The starting design was an 81-residue minibinder that lay with its second and third helices against the target, an IrrE N-terminal-like domain-containing protein. All structures and binding effects described here were computed rather than measured.

Target sequence: MTLTPKSEAIRISRVLQHVLGPDRFPVNVRELALEWSSQTCPDQPILGIKPVPLPSFEGMLAKSPKGDGWMIGVNEDVESEGRIRFTIAHEFGHYILHRERQSHFNCSNQDMHTWDPHGREIELEADTFASYLLMPLDDFKAQIDGQPFSLDLLRHCADRYGVSVTAAALKWREVAPGRVIVLSAKDGFLDWSCSNERAFRSGAYFATRKAPIELPAESILNHAARSVGGQSGVVPASVWLPRENTELEIEEHAFVIEGHDYNYTLGVLILPEVERYLVGEDELLSPLTGVPSFR

Starting design: MKKNPALKQFLLEQFYKLAKFAKKNKKGPKKIRKMIFATYFSLLKTAYLHFLKDEDDDDEEGKKIYDLIEFGLFNFFFVDD

Modelled complex:
């Protein structure tokens, strides 16, 4: 049996569903991390979860020098319960997935993983674990079943699971039946983008790590203004994707998010189906598209 | 066979100065505690890049310096008095 971030999160979720029933969201990650680790690994549990004055990153996992367990630190500047929840789930993911891998570090955080060439993969695994733990796929599918995409649907999911709208959008992208791209923009430029598998395999993606990409002039995101419900519409596919069939149109949804530090615009592009280009080709261009933020 | 002994001495000196300052400021203002964290982190990064990054180099003294700094960070931020 191959253990993956998804499979571990599903295993834990099944136990939670059995013990707590369907009315268990938002997941109580503090209680879960402490109780799960204490019961499954009593020699090396998570001993505590504390606010920590981190300068730039949101959390860290640290092994006690006594060898009696681990500590989770959460950046004390983070006040959003959704961001705190995701951060604790992310560090709990490192505990579940990475504590037994041979490592130089007894303390680790997002910045320290950039010191190691494999750090991006480790961080993506922890994000994946957190996403599946907080937003189990079977429950998420039930929430969206029979409903077209809308920003109100995303807001409903974010509220149910106690996560950001961005995190809910990224999960929706995974379960959506068609081609979907979730993206973030700031100051007129794309910051990152995440295509689902169908979109990516059809060539619908943005190589944001290769060069700066400006928002298209005719895009809704480029003209988005702050509004309570966001902004949505239909644009020609060529506005975003010059290589798409010129007769195709895409749905474009924009949600302006004002943070404490700065604003950004979340975008969701929903593309019509096309015939698939390749079956069985496993070469992905994900190194080119940037790393999403689930917080 | 002491690799980069000047850097090792520098890191130890900086660590002990930091640990003394941190002890005095354990309950200090948030801005000061963030600076203490950032300084511990900078020392850890320097020690990692020079002593641990290349796993083919067996630098026991460098590893001990890294572990000492990491222990200090843990005790300041995660251990209650």
């Amino acid at each position: 049996m191959t253990l993956t971030p998804k499979s571990e999160a599903i295993r834990i979720s099944r136990v939670l569903q059995h013990v707590l029933g369907p009315d268990r969201f938002p997941v109580n990650v503090r209680e879960l991390a402490l109780e799960w680790s204490s019961q499954t690994c009593p020699d090396q549990p998570i001993l505590g979860i504390k606010p920590v004055p981190l300068p730039s990153f949101e959390g860290m996992l640290a092994k006690s020098p006594k060898g009696d367990g681990w500590m989770i630190g959460v950046n004390e500047d983070v006040e959003s319960e959704g961001r705190i929840r995701f951060t604790i789930a992310h560090e709990f993911g490192h505990y579940i997935l990475h504590r037994e891998r041979q490592s130089h570090f007894n303390c680790s955080n997002q910045d320290m993983h950039t010191w190691d060439p494999h750090g991006r993969e480790i961080e993506l695994e922890a994000d994946t674990f957190a996403s599946y733990l907080l937003m189990p796929l079977d429950d998420f599918k039930a929430q969206i079943d029979g409903q077209p995409f809308s920003l109100d649907l995303l807001r409903h999911c974010a509220d149910r699971y106690g996560v950001s709208v961005t995190a809910a959008a990224l999960k929706w992208r995974e379960v959506a039946p068609g081609r979907v791209i979730v993206l973030s923009a700031k100051d007129g430029f794309l910051d990152w983008s995440c295509s689902n598998e169908r979109a990516f395999r059809s060539g619908a993606y943005f190589a944001t790590r290769k060069a700066p990409i400006e928002l298209p002039a005719e895009s809704i995101l480029n003209h988005a203004a702050r509004s309570v419900g966001g902004q949505s519409g239909v644009v020609p596919a060529s506005v975003w994707l010059p290589r798409e069939n010129t007769e195709l149109e895409i749905e474009e949804h924009a949600f302006v998010i004002e943070g404490h530090d700065y604003n950004y615009t979340l975008g969701v592009l929903i593309l019509p189906e096309v015939e698939r280009y390749l079956v069985g080709e496993d070469e992905l261009l994900s190194p080119l598209t940037g790393v999403p933020s689930f917080r | 066979m002491k690799k980069n002994p000047a850097l090792k001495q520098f890191l130890l000196e900086q660590f002990y100065k930091l640990a003394k300052f941190a002890k005095k400021n354990k309950k200090g203002p948030k801005k000061i505690r963030k600076m203490i964290f950032a300084t511990y982190f900078s020392l850890l990064k320097t020690a990692y890049l020079h002593f641990l990054k290349d796993e083919d180099d067996d630098d026991e003294e460098g590893k001990k310096i890294y572990d000492l700094i990491e222990f200090g960070l843990f005790n300041f931020f995660f251990v209650d008095d």

On binder helix 2, K30, R33 and K34 formed salt bridges with the acidic target pair E76 and D77, F37 covered a hydrophobic patch around target P55, and F41, L44, K45 and Y48 gathered around target W115. On helix 3, E70 hydrogen-bonded to a target loop, while F74 and F78 rested on the target's strands.

The first mutant combined F74G and D80Y. Binder F74 had covered target A62 through P65 and M71, and D80 had formed a salt bridge with target K50. The mutant ranked far worse. The pose shifted, G74 only grazed the target, Y80 made a backbone hydrogen bond to target K50 and met P53, and binder K30 and R33 lost their salt bridges. Replacing a well-packed ring with helix-weakening glycine was probably costly, although neither mutation was tested alone.

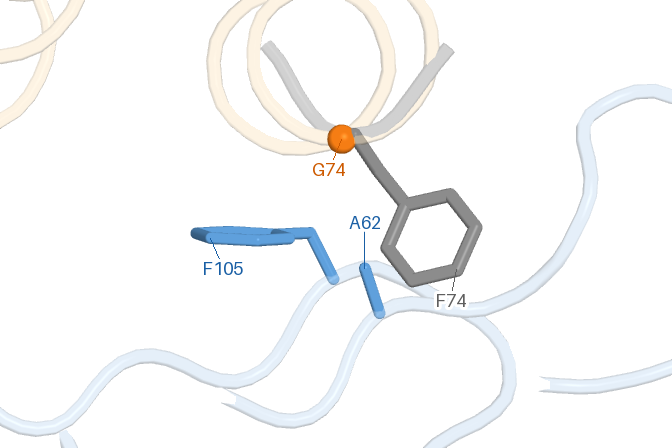
F74G near target A62 and F105, with the old binder laid onto the new pose, the old side chain in gray, the new residue in orange and target residues in blue. Throughout, dashed lines are the polar contacts of just the one model drawn; some don't hold up in repeat predictions, and the text doesn't count them.

F37L was next paired with E70M. Binder F37 had touched target L54, P55, F57 and M60, while E70 had hydrogen-bonded to target N106 and C107. The pair was computed to be unfavorable. Leucine retained only L54 and P55, and methionine lay against target A62 instead of bonding to the loop. Either loss may have contributed.

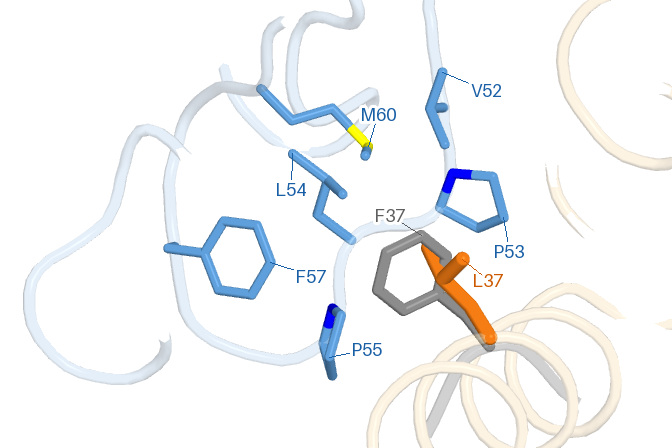
F37L beside target L54, P55, F57 and M60.

F71Y added a hydroxyl to the helix 3 ring resting on target P65. Predicted binding was essentially unchanged. Tyrosine kept the same contact, suggesting that the hydroxyl added little.

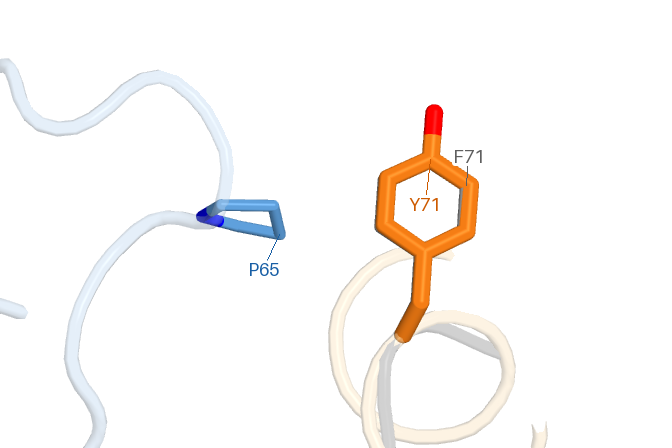
F71Y beside target P65.

R33H replaced the helix 2 arginine that lay against target P53 and paired with E76. It came out far behind in the prediction. The binder could not be placed reliably, so no new contacts could be read. Histidine, shorter and mostly uncharged, presumably could not sustain the salt bridge.

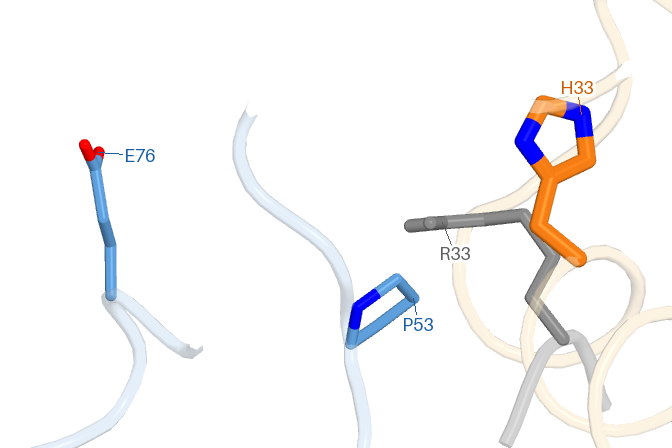
R33H with target P53 and E76.

R33M and F37L together altered the same arginine and the ring covering the target's P55 patch. They were predicted to impair binding severely, and the pose was uncertain. Methionine offers a long nonpolar chain but no charge for target E76, a plausible cause that could not be separated from F37L.

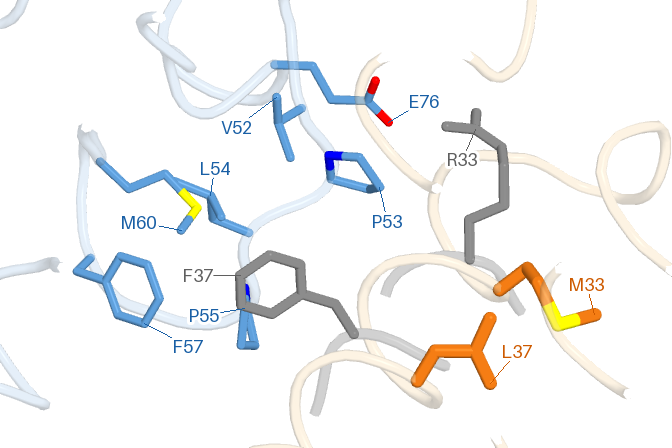
R33M and F37L laid onto the earlier design's pose, near target P53, P55, F57 and E76.

Another mutant joined F37L, at that same patch, to L73F, at a helix 3 leucine that only brushed target M60 and C107. It ranked far worse and yielded no dependable pose. Added bulk at position 73 was not an obvious culprit without contacts to inspect, and the cause remained open.

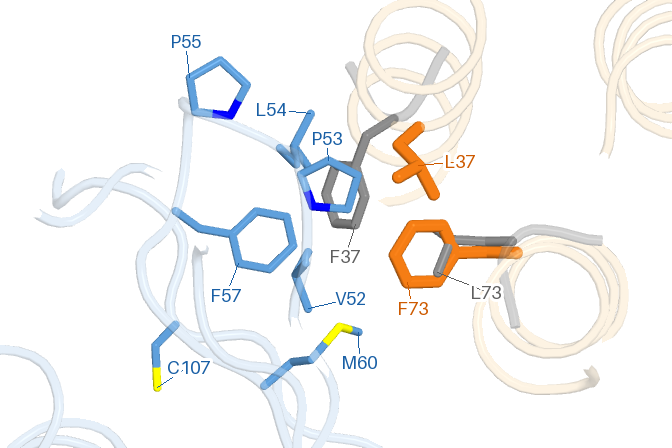
F37L and L73F with target P55, F57, M60 and C107.

R33Y put an aromatic ring in place of the arginine facing target P53 and E76. It was computed to be strongly unfavorable, again leaving the binder's placement unresolved. Every replacement at this position had removed the positive charge, which pointed to the salt bridge as an anchor.

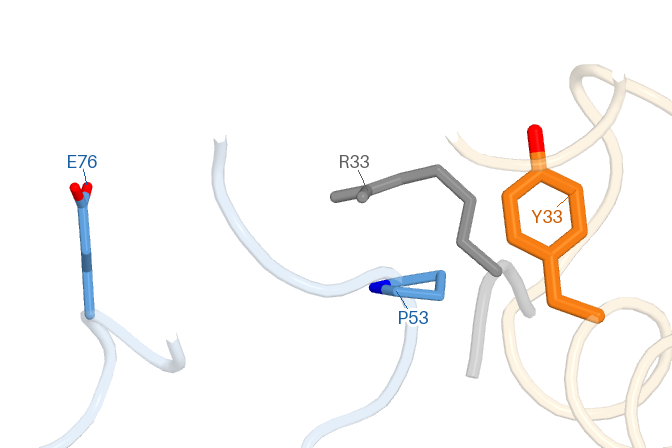
R33Y with target P53 and E76.

K45R and Y66F changed the binder residues touching target W115 and F105, respectively. The mutant ranked about level with the start, which remained the working design. Both contacts persisted, probably because a long cationic chain and an aromatic ring were each preserved.

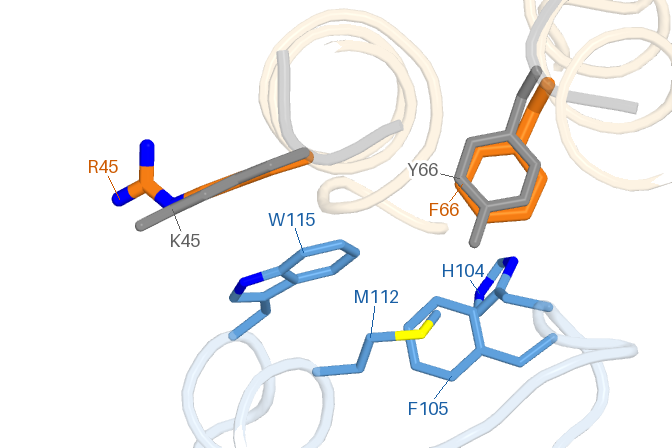
K45R and Y66F among target H104, F105, M112 and W115.

L49T and F71E replaced a helix 2 leucine with no persistent target contact and the ring on target P65. The pair was predicted to improve binding and became the working design. E71 still lay against P65, while binder F41 lost target N109, so the contacts did not explain the gain. Polar side chains may have suited these positions better, but neither mutation could be credited alone.

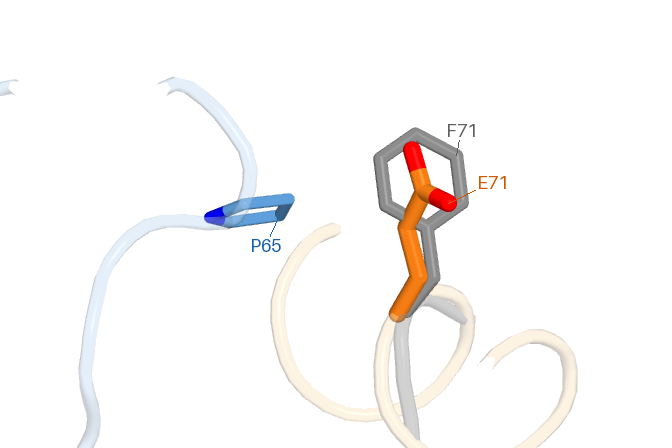
F71E beside target P65.

On this background, Y48K removed the helix 2 ring that met target H104, F105 and W115. It came out behind in the prediction. Lysine found no stable partner, and binder F41, Y66 and E70 also lost contacts. A flexible, charged chain was apparently a poor substitute for a flat ring in this aromatic cluster.

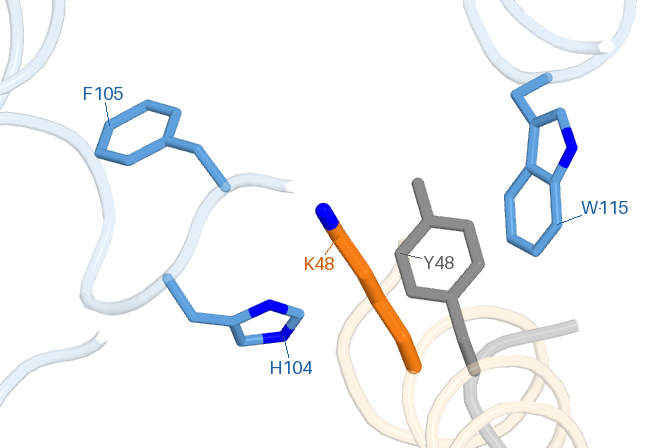
Y48K with target H104, F105 and W115.

V79G stripped the side chain from a binder loop residue that only skimmed target K50. The mutant ranked worse. Glycine made no lasting contact, and farther away binder Y48 and Y66 came off target F105. Greater backbone freedom just past helix 3 may have unsettled the fit indirectly.

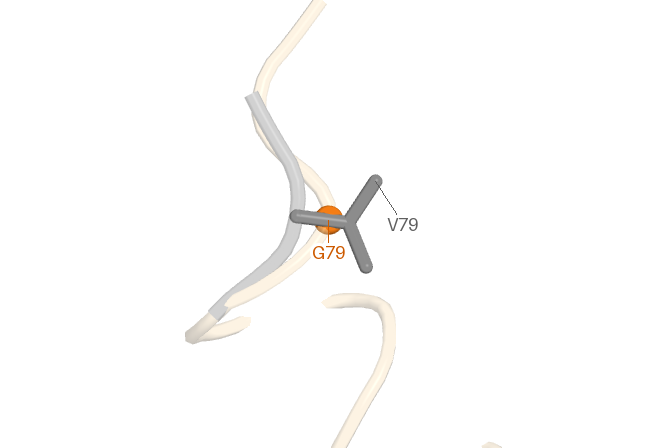
V79G, with no target residue close enough to be drawn.

K45L and D80Y replaced the lysine on target W115 and the aspartate paired with target K50. Together they were computed to be unfavorable. Leucine scarcely reached W115, tyrosine touched K50 without a salt bridge, and binder E70 lost its hydrogen bonds to the target backbone. Either mutation could have been responsible.

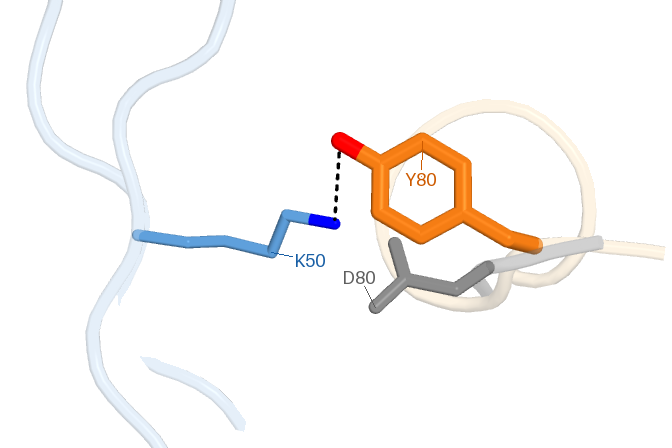
D80Y beside target K50.

F41Y was combined with L73W. In the working design, F41 touched target D111, M112 and W115, and L73 lightly met target M60. The prediction showed little change. Y41 contacted target F57, M60, M112 and W115, and W73 settled on M60 and A62, but binder K30, F37 and Y48 gave up some packing. Gains and losses may have cancelled, and the pair was not retained.

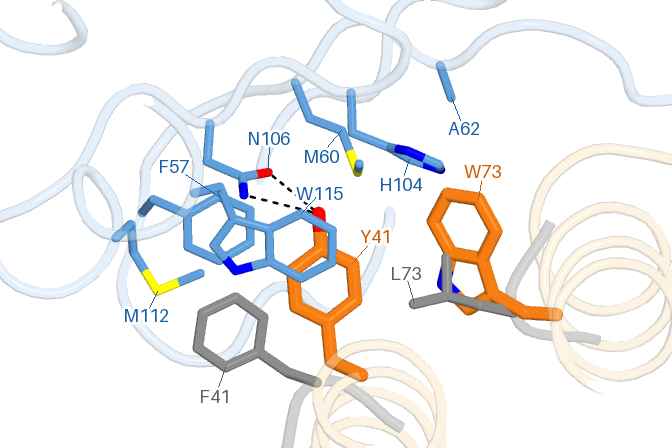
F41Y and L73W among target F57, M60, A62, M112 and W115.

K45T shortened the helix 2 side chain lying on target W115. It was predicted to impair binding. Threonine made no consistent contact, and binder F41 also moved off W115. Taken with the arginine and leucine mutants, this suggested that the tryptophan favored a long, positively charged neighbor able to extend across its ring.

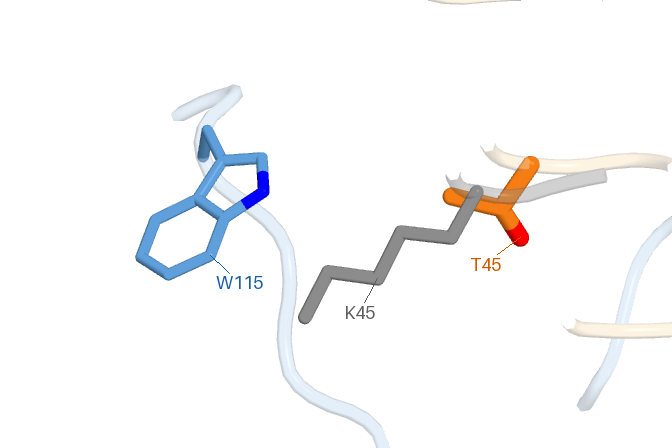
K45T beside target W115.

F37V placed a small, branched side chain where the ring had covered target L54, P55, F57 and M60. It came out ahead in the prediction and was carried into the working design. Valine sat on target P53 and P55, binder A38 reached P55, and binder F41 exchanged target D111 and W115 for F57 and N109. The compact residue may have let helix 2 settle closer to the proline-containing loop. Leucine had appeared here only alongside other mutations, so its own effect remained unknown.

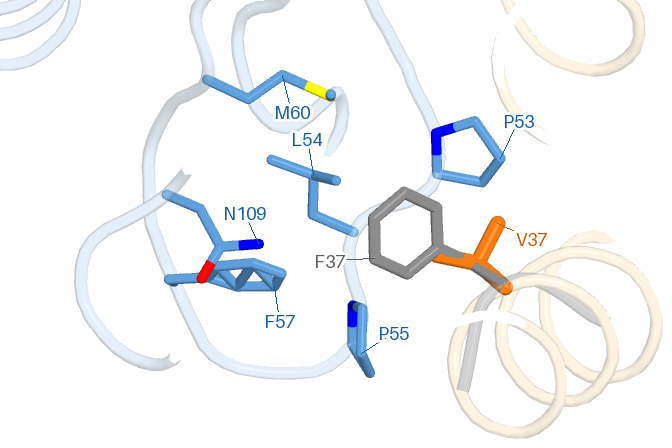
F37V with target P53, L54, P55, F57 and M60.

Y48F removed the hydroxyl from the binder tyrosine contacting target H104, F105 and W115. It ranked worse than the working design. Phenylalanine kept F105 and W115 but lost H104, suggesting that the hydroxyl helped the side chain engage the histidine.

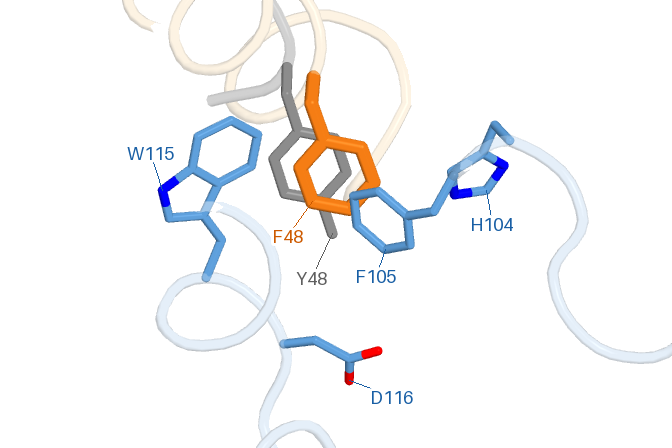
Y48F with target H104, F105, W115 and D116.

The best design overall therefore carried F37V, L49T and F71E. It ranked far better than the start, and its interface was predicted with confidence.

Final design: MKKNPALKQFLLEQFYKLAKFAKKNKKGPKKIRKMIVATYFSLLKTAYTHFLKDEDDDDEEGKKIYDLIEEGLFNFFFVDD

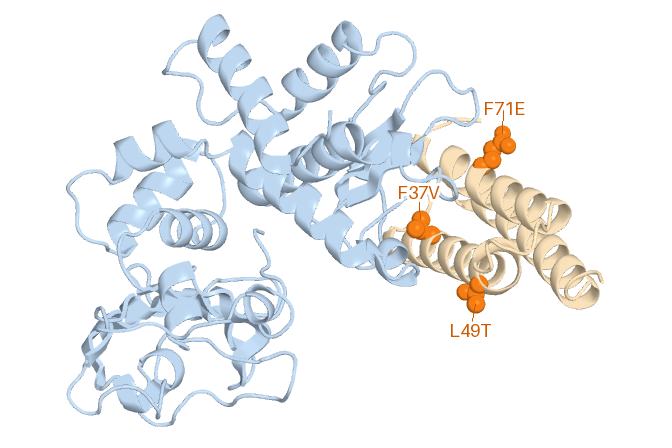
The whole final complex, with the target in pale blue, the binder in pale orange and side chains that differ from the start as orange spheres.

Against this target, the predictions favored a binder whose helix 2 presented positive charge to target E76 and D77, notably through R33, with K30 and K34 alongside. Farther along that helix, they favored compact valine at position 37 against target P53 and P55, lysine or arginine at 45 on target W115, and tyrosine at 48 among target H104, F105 and W115. Phenylalanine and tyrosine were both accommodated at 41. On helix 3, the best design kept E70 hydrogen-bonded to target N106 and C107, and F74, F77 and F78 spread over the target's strands and adjoining loops, although none of these was varied alone. Threonine at 49 and glutamate at 71 were favored as a pair.

The predictions argued against neutralizing binder R33, shortening K45, removing the ring or hydroxyl of Y48, and placing glycine at 79. Less certainly, because they occurred only in combination, they also disfavored F74G, E70M, F37L and D80Y.